The binder, a 93-residue helical minibinder, covers one face of an acylphosphatase from unclassified Bacteroidales. That face consists of a helix with exposed aromatic and aliphatic side chains, a glycine-rich loop leading into it, a second loop alongside, and a few strand residues at the rim.

Target sequence: MKENLEIIVSGRVQGVGYRYFAQLKASDHQISGFVRNLPSGEVMVVAEGEQPDLETFLDHLKNGPTRAVVSKVTVSRSPFTGNWTGFSVKY

Starting binder: RRLSLEEYREIYEAELYEIVKRIAPELDEDVVGDIAYALGPIAAVKQLLKESSSEEERRRLRRRFKHLVKLARGYIRKQESPSAMALYEEVAR

A model of the two together, with the target as the first chain:
């Protein structure tokens, strides 16, 4: 079963390669969607895929890349939309 | 002692971060970080390929190398930095 996740990642997560980290992990787990830096200093991720793949992807996001310090991850779940065919970095 | 992929990745990412900041000062820190994270694993896999004697390991590493290079090139090209692209070409050689 496919889902849509809207994920907000808080902590020391900008300037540390988080966006590319997310793109790489999404590619590894067949996740579509995007990642974007927010003006608040947080990172927003929209992710769609199969539920097991999404859970693995979310676990990666909770850890982050080596230089990141992830303090909080907020997840909102909704039905799959099919709006994306890959995973991109947005500005 | 032979280092792991993860140990090499961390070393190369740190080194590449400083290199990217120096050669492409026009890029913001978010992009510098992304590029370093993109290139570090490529450098690490190349090093392990030089050290490997196992055919199975080499085959797995080459497959990973191709995947990493394809994704990194797409990201780095979008940054429109000749210096970053030149570094990518050197690392991915």
């Amino acid at each position: 079963m496919k889902e849509n996740l809207e994920i907000i990642v808080s902590g020391r997560v900008q300037g540390v390669g988080y966006r590319y980290f997310a793109q790489l992990k999404a590619s590894d787990h067949q996740i579509s969607g995007f990642v974007r830096n927010l003006p608040s200093g947080e990172v927003m991720v929209v992710a769609e895929g199969e539920q097991p793949d999404l859970e693995t992807f979310l676990d990666h996001l909770k850890n982050g890349p080596t230089r990141a310090v992830v303090s909080k991850v907020t997840v909102s779940r909704s039905p799959f939309t099919g709006n994306w065919t890959g995973f991109s970095v947005k500005y | 002692r032979r280092l792991s992929l993860e140990e090499y990745r961390e070393i190369y990412e740190a080194e590449l971060y400083e290199i990217v900041k120096r050669i492409a000062p026009e890029l913001d820190e978010d992009v510098v970080g992304d590029i370093a994270y993109a290139l570090g694993p490529i450098a690490a896999v190349k090093q392990l390929l030089k050290e490997s004697s196992s055919e199975e390991e080499r085959r797995r590493l080459r497959r990973r190398f191709k995947h990493l290079v394809k994704l990194a090139r797409g990201y780095i090209r979008k940054q429109e930095s000749p210096s970053a692209m030149a570094l990518y070409e050197e690392v991915a050689r």

None of these binders has been made or assayed, so every structure and outcome here is computed. All mutations are in the binder.

## Variant 1, helices 2 and 3

My read on Asp30Asn with Tyr75Phe is a probable loss in affinity. In the starting design, Asp30 hydrogen-bonds to the target's Gly15 backbone and Asn37, while Tyr75 rests against target Tyr20 and Val89. Removing a charge and a hydroxyl leaves no reliably placed complex, and I can't separate the two effects.

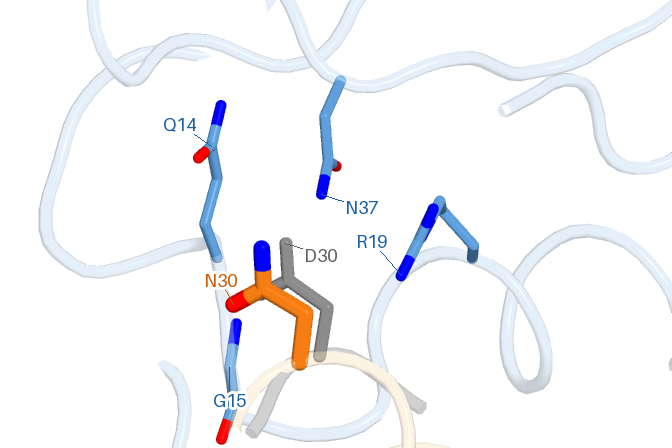
Asp30Asn near target Gln14, Gly15, Arg19 and Asn37, with the old side chain gray, the new one orange and the target blue. Dashes in these pictures mark polar contacts in a single prediction; the description keeps to bonds found in a majority of the models.

## Variant 2, helix 2

Predicted binding by the Gly33Ala variant far surpasses that of the starting design. Gly33 only grazes target Val16 and Gly17, whereas the new methyl sits against Gly15 and Val16. Binder Asp34 gains packing with target Arg19, though Asp30 loses its packing with Gln14 and Gly15. Alanine probably fills a small gap and steadies the helix. This becomes the current lead.

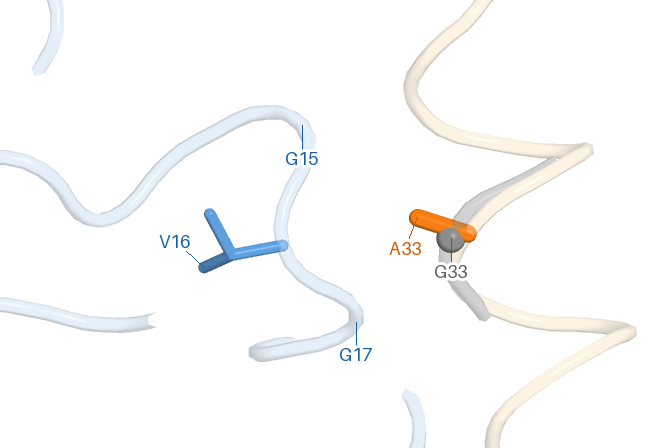
Gly33Ala beside target Gly15, Val16 and Gly17.

## Variant 3, helix 3

Once Gln79Ile is made, the modelled interaction is badly undermined. Gln79 hydrogen-bonds to target Tyr91, which isoleucine hardly reaches. Binder Tyr37 picks up contact with target Gly17 and Tyr20, but that apparently cannot replace the polar link. Gln79 stays.

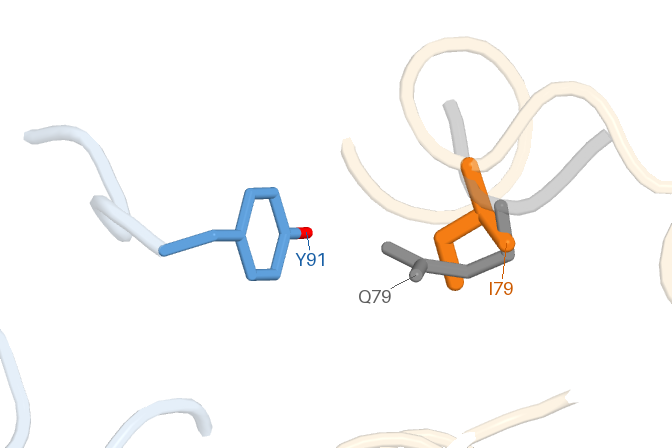
Gln79Ile beside target Tyr91.

## Variant 4, helix 2

After Asp30Leu and Tyr37Trp, the predicted affinity is much lower. Leucine cannot make Asp30's hydrogen bonds, and tryptophan may be too large where Tyr37 lies against target Phe21 and Pro65. The model finds no convincing pose, and either mutation could be responsible. Neither is kept.

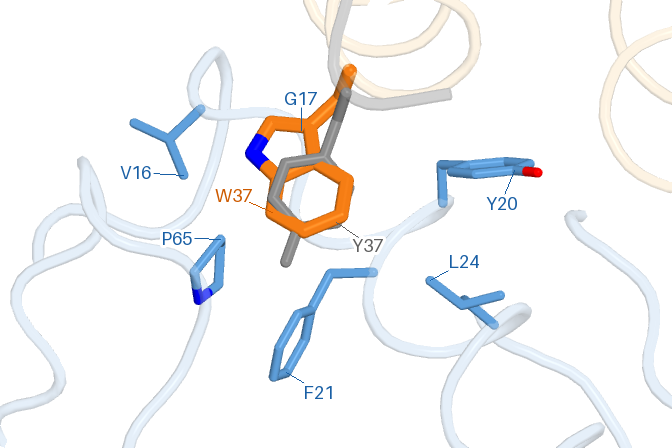
Tyr37Trp among target Tyr20, Phe21, Leu24 and Pro65.

## Variant 5, helix 1

Glu10Ser probably makes no real difference to affinity. Glu10 leans on target Thr66, and the shorter serine makes no lasting contact, so that packing seems to be worth little here. The current lead keeps Glu10.

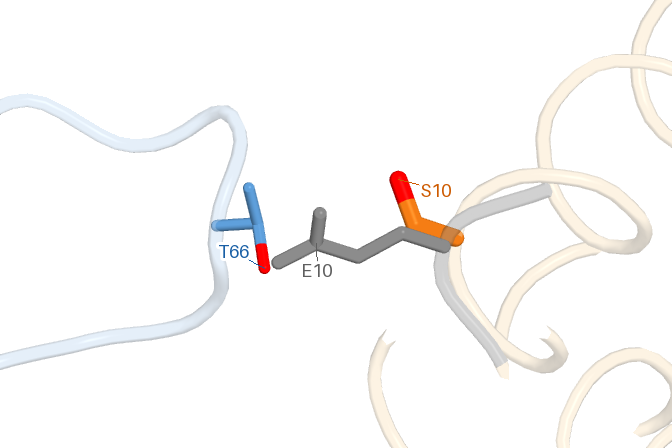
Glu10Ser near target Thr66.

## Variant 6, helix 1

Computed binding with Leu16Tyr and Tyr17Arg surpasses that of the current lead. Neither old residue holds a steady target contact in that lead, nor does the new Tyr16. Arg17 lies against target Arg67 despite their like charges. Guanidinium groups can stack, which might help, but I can't assign the gain to either mutation. Both enter the current lead.

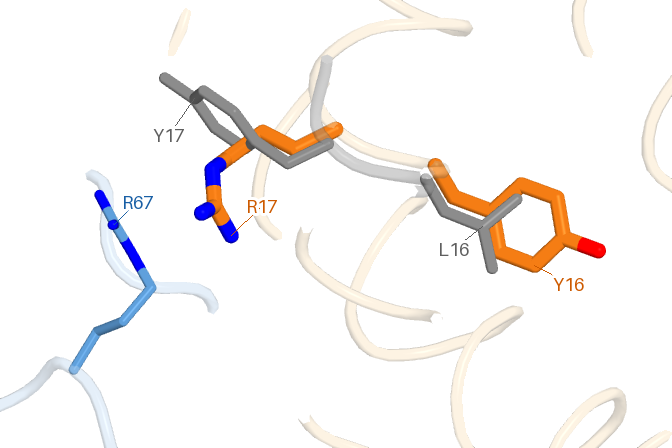
Tyr17Arg and Leu16Tyr with target Arg67.

## Variant 7, helix 3

With Leu71Met, the predicted interaction is weakened. Leu71 nestles against four residues of the target helix: Tyr20, Gln23, Leu24 and Ser27. Methionine loses Tyr20, suggesting that its unbranched chain fills the site less well. Leucine stays.

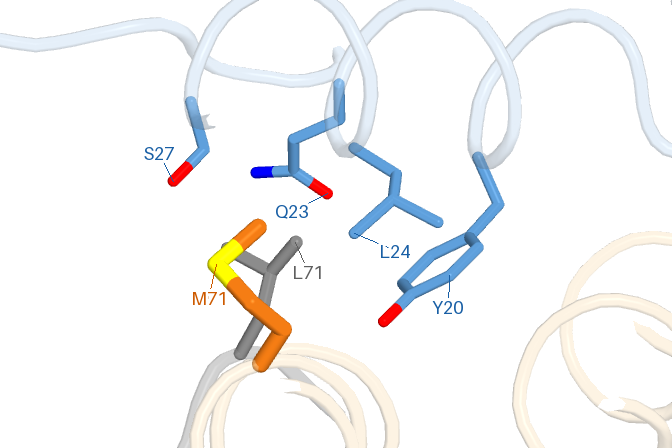
Leu71Met against target Tyr20, Gln23, Leu24 and Ser27.

## Variant 8, helices 2 and 3

After Tyr37Phe and Leu71Met together, the expected affinity is far lower. Phe37 retains the contacts with target Phe21 and Pro65, but Met71 again misses Tyr20, and a hydrogen bond that the current lead makes from Glu10 to target Thr66 disappears. The drop exceeds that for Leu71Met alone, so Phe37 probably adds a cost. The pair is dropped.

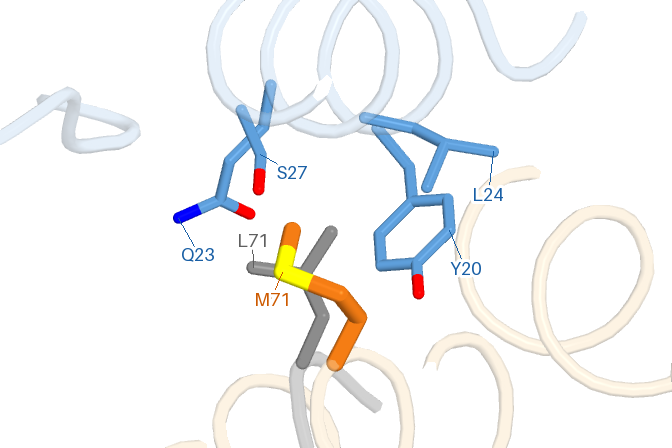
Leu71Met in the double mutant, with target Tyr20, Gln23, Leu24 and Ser27.

## Variant 9, helix 2

I read Tyr37Phe alone as a likely loss in affinity. Both rings lie against target Phe21 and Pro65, so the contacts don't explain it. The hydroxyl appears to matter even without an identified partner, and Tyr37 stays.

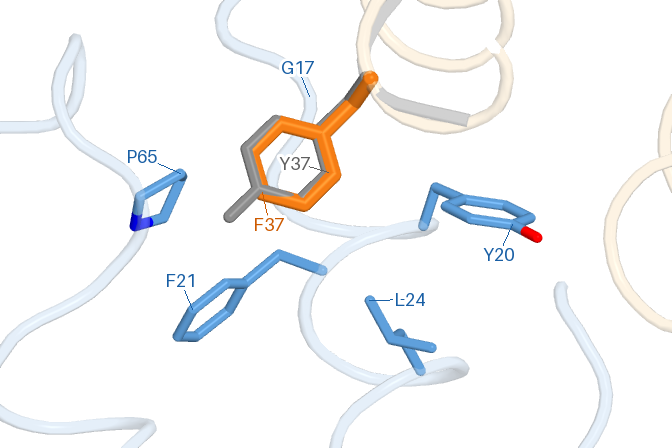
Tyr37Phe among target Gly17, Tyr20, Phe21, Leu24 and Pro65.

## Variant 10, helices 1 and 4

Modelled binding with Arg17Asp and Val91Ile trails the current lead by a wide margin. Asp17 replaces the like-charge pairing with a salt bridge to target Arg67, which also gains contacts with binder Glu13 and Tyr16. However, binder Arg9 and Glu10 both let go of target Thr66. Binder residue 91 has no steady target contact in either form. Helix 1 may have shifted, though which mutation does the harm is unclear. Neither is kept.

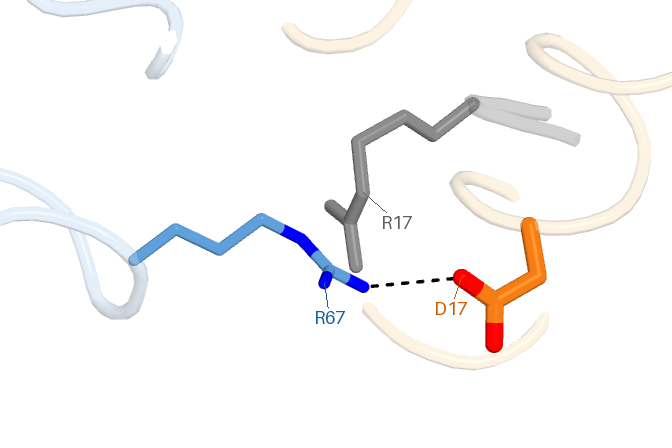
Arg17Asp near target Arg67, with the old binder laid onto the new pose.

## Variant 11, helix 2

Once Tyr37Lys is made, the computed interaction is severely undermined, and the binder has no dependable pose. A flexible, charged chain is presumably a poor substitute for a ring against the nonpolar Phe21 and Pro65 of the target. Tyrosine remains.

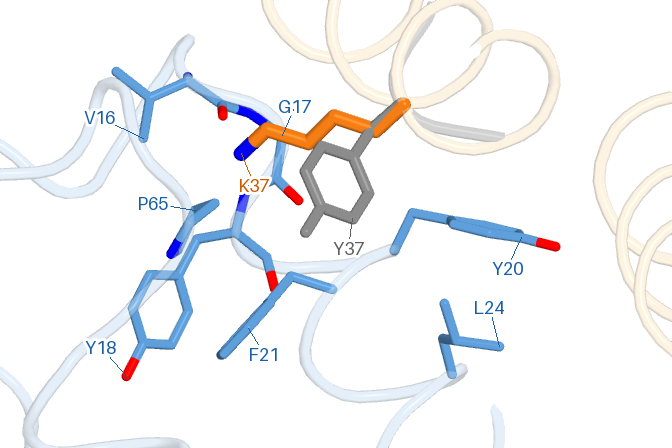
Tyr37Lys laid onto the earlier design's pose, near target Tyr20, Phe21 and Pro65.

## Variant 12, helix 3

After Leu71Ile, the predicted affinity is much lower. Isoleucine keeps target Tyr20, Leu24 and Ser27 but loses Gln23. Elsewhere, binder Glu10 loses its hydrogen bond to Thr66, Asp34 its packing with Arg19, and Arg64 its salt bridge to Asp28. I suspect that branching nearer the backbone changes how the whole binder seats. Leu71 stays.

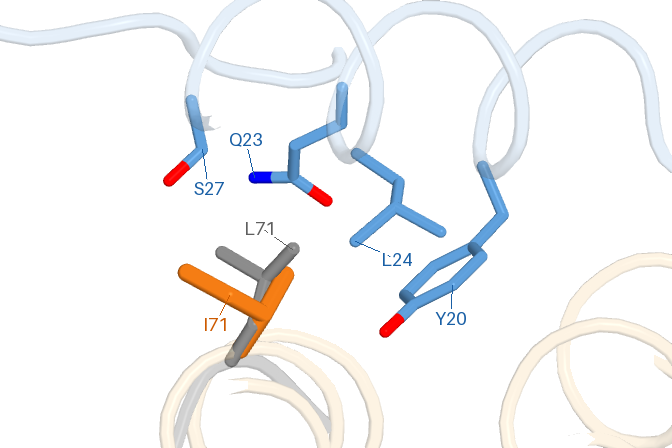
Leu71Ile against target Tyr20, Gln23, Leu24 and Ser27.

## Variant 13, helices 1 and 2

My read on Arg17Asp with Tyr37Phe is probably no real change in affinity. Binder Asp17 and Glu13 both form salt bridges to target Arg67, while Phe37 keeps Phe21 and Pro65. Since Tyr37Phe alone is unfavorable, Asp17 seems to compensate, this time without sacrificing the Thr66 contacts. The current lead stands.

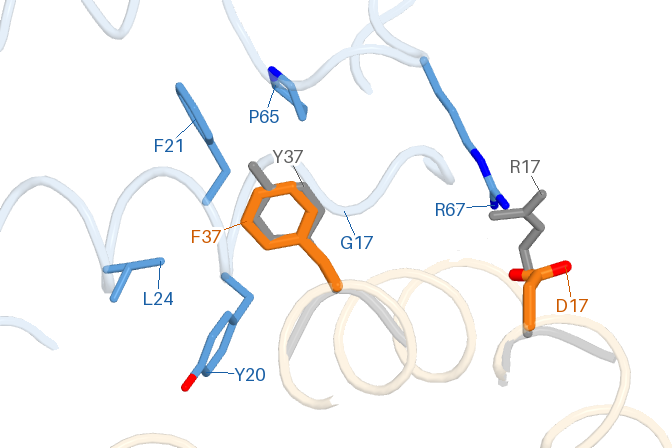
Tyr37Phe and Arg17Asp with target Tyr20, Phe21, Pro65 and Arg67.

## Variant 14, helix 3

Predicted binding by the Leu68Val variant resembles that of the current lead. Leu68 rests on target Leu24, while the shorter valine only brushes Leu24 and Tyr20. Close packing seems less important here than at binder position 71. Leu68 is retained.

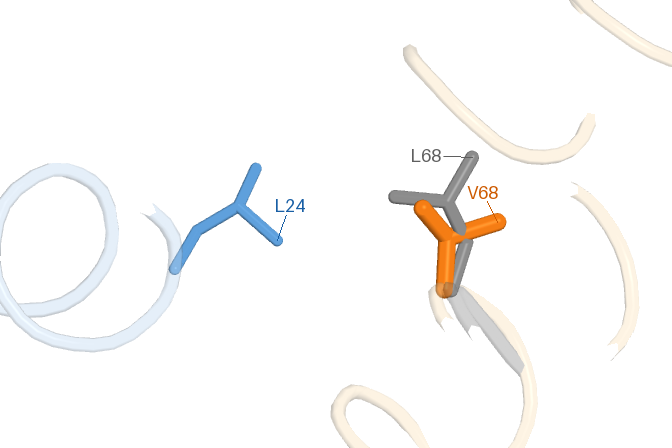
Leu68Val beside target Leu24.

## Variant 15, helices 1 and 2

With Glu10Ser and Ala33Asn, the modelled interaction is greatly weakened, and no trustworthy pose emerges. Serine removes the glutamate that bonds to target Thr66, and asparagine puts a larger, polar group where alanine meets Gly15 and Val16. Glu10Ser was neutral in an earlier lead, so crowding by Asn33 is my main suspect. Both are discarded.

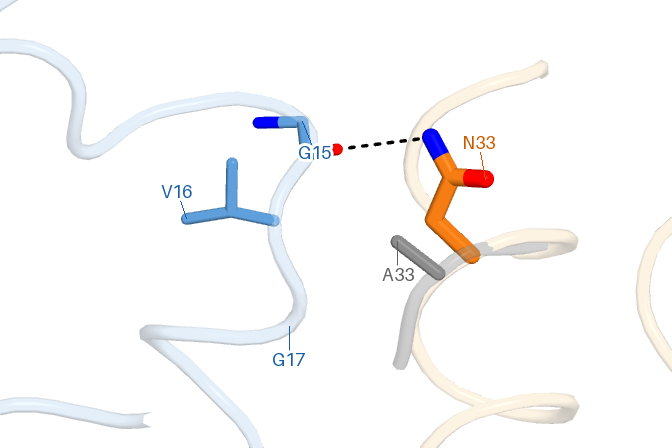
Ala33Asn beside target Gly15, Val16 and Gly17.

## Variant 16, helices 2 and 4

After Tyr37Phe and Val91Ile, the computed affinity is far lower. Phe37 still meets target Phe21 and Pro65, and binder residue 91 remains out of steady contact. The loss exceeds that for Tyr37Phe alone, which implicates Ile91 and may also account for variant 10. The contacts offer no reason, but an effect on the binder's own fold is possible. Neither is kept.

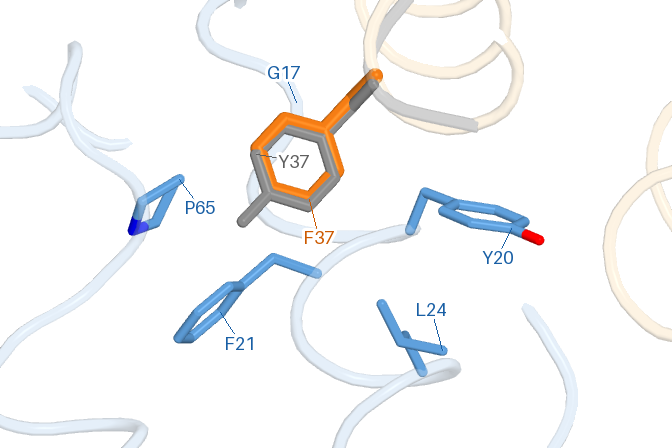
Tyr37Phe in the double mutant, with target Tyr20, Phe21 and Pro65.

## Variant 17, helix 3

I read Arg64Glu as a probable large loss in affinity. Arg64 forms a salt bridge with target Asp28, whereas glutamate makes no lasting contact. Reversing the charge likely turns attraction into repulsion, and Arg64 stays.

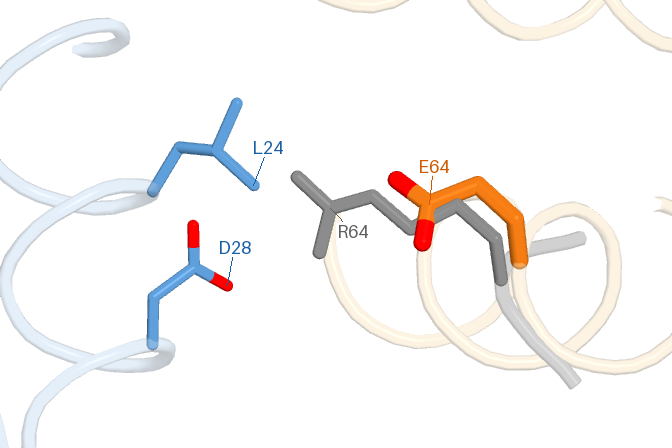
Arg64Glu near target Leu24 and Asp28.

## Variant 18, N-terminus and helix 1

Expected binding with Arg1Asn and Glu10Lys trails that of the current lead. Residue 1 has no steady target contact either way. Lys10 still touches target Thr66 but lacks the hydrogen bond. Since serine was tolerated earlier, positive charge near target Arg67 may be the problem, though the two mutations aren't separated. The current lead is unchanged.

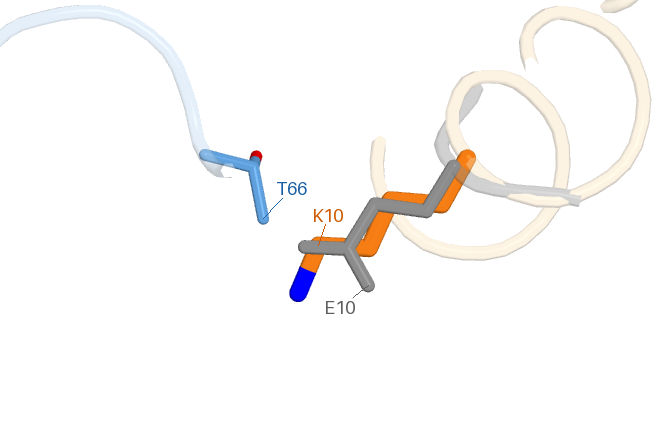
Glu10Lys beside target Thr66.

## The final design

The best design is variant 6, carrying Gly33Ala, Leu16Tyr and Tyr17Arg. It has a confidently modelled interface and is predicted to bind far better than the starting design.

Final binder: RRLSLEEYREIYEAEYREIVKRIAPELDEDVVADIAYALGPIAAVKQLLKESSSEEERRRLRRRFKHLVKLARGYIRKQESPSAMALYEEVAR

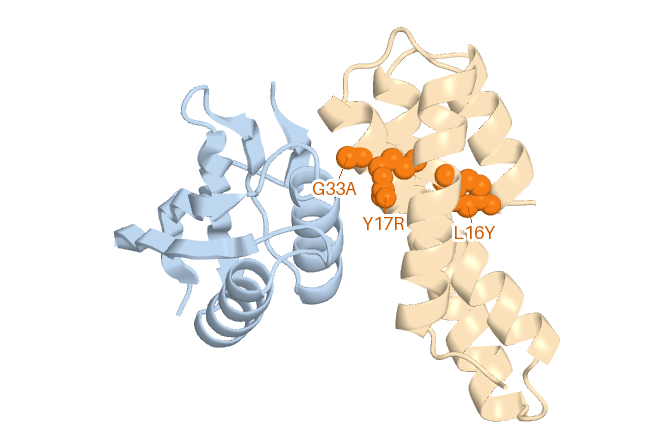
The final complex, with the target pale blue, the binder pale orange and side chains that differ from the start as orange spheres.

## What this target wants

Against the target's helix and neighboring Pro65, the predictions favor precise shapes: leucine at binder position 71 and tyrosine at 37, with more latitude at 68. Beside target Gly15 and Val16, they favor a small methyl group, supplied by Ala33.

Around this core, they favor the polar links from binder Gln79 to target Tyr91 and from Arg64 to Asp28. I would also keep Asp30 and Tyr75, changed only in paired mutations, and the untested Asp34, which pairs with target Arg19. Helix 1 hydrogen-bonds to target Thr66, and either arginine or aspartate at position 17 appears compatible with target Arg67.

The predictions argue against methionine or isoleucine at 71, phenylalanine or lysine at 37, isoleucine at 79 and an acid at 64. Less directly, they disfavor asparagine at 33 and isoleucine at binder position 91, even though the latter makes no steady contact with the target.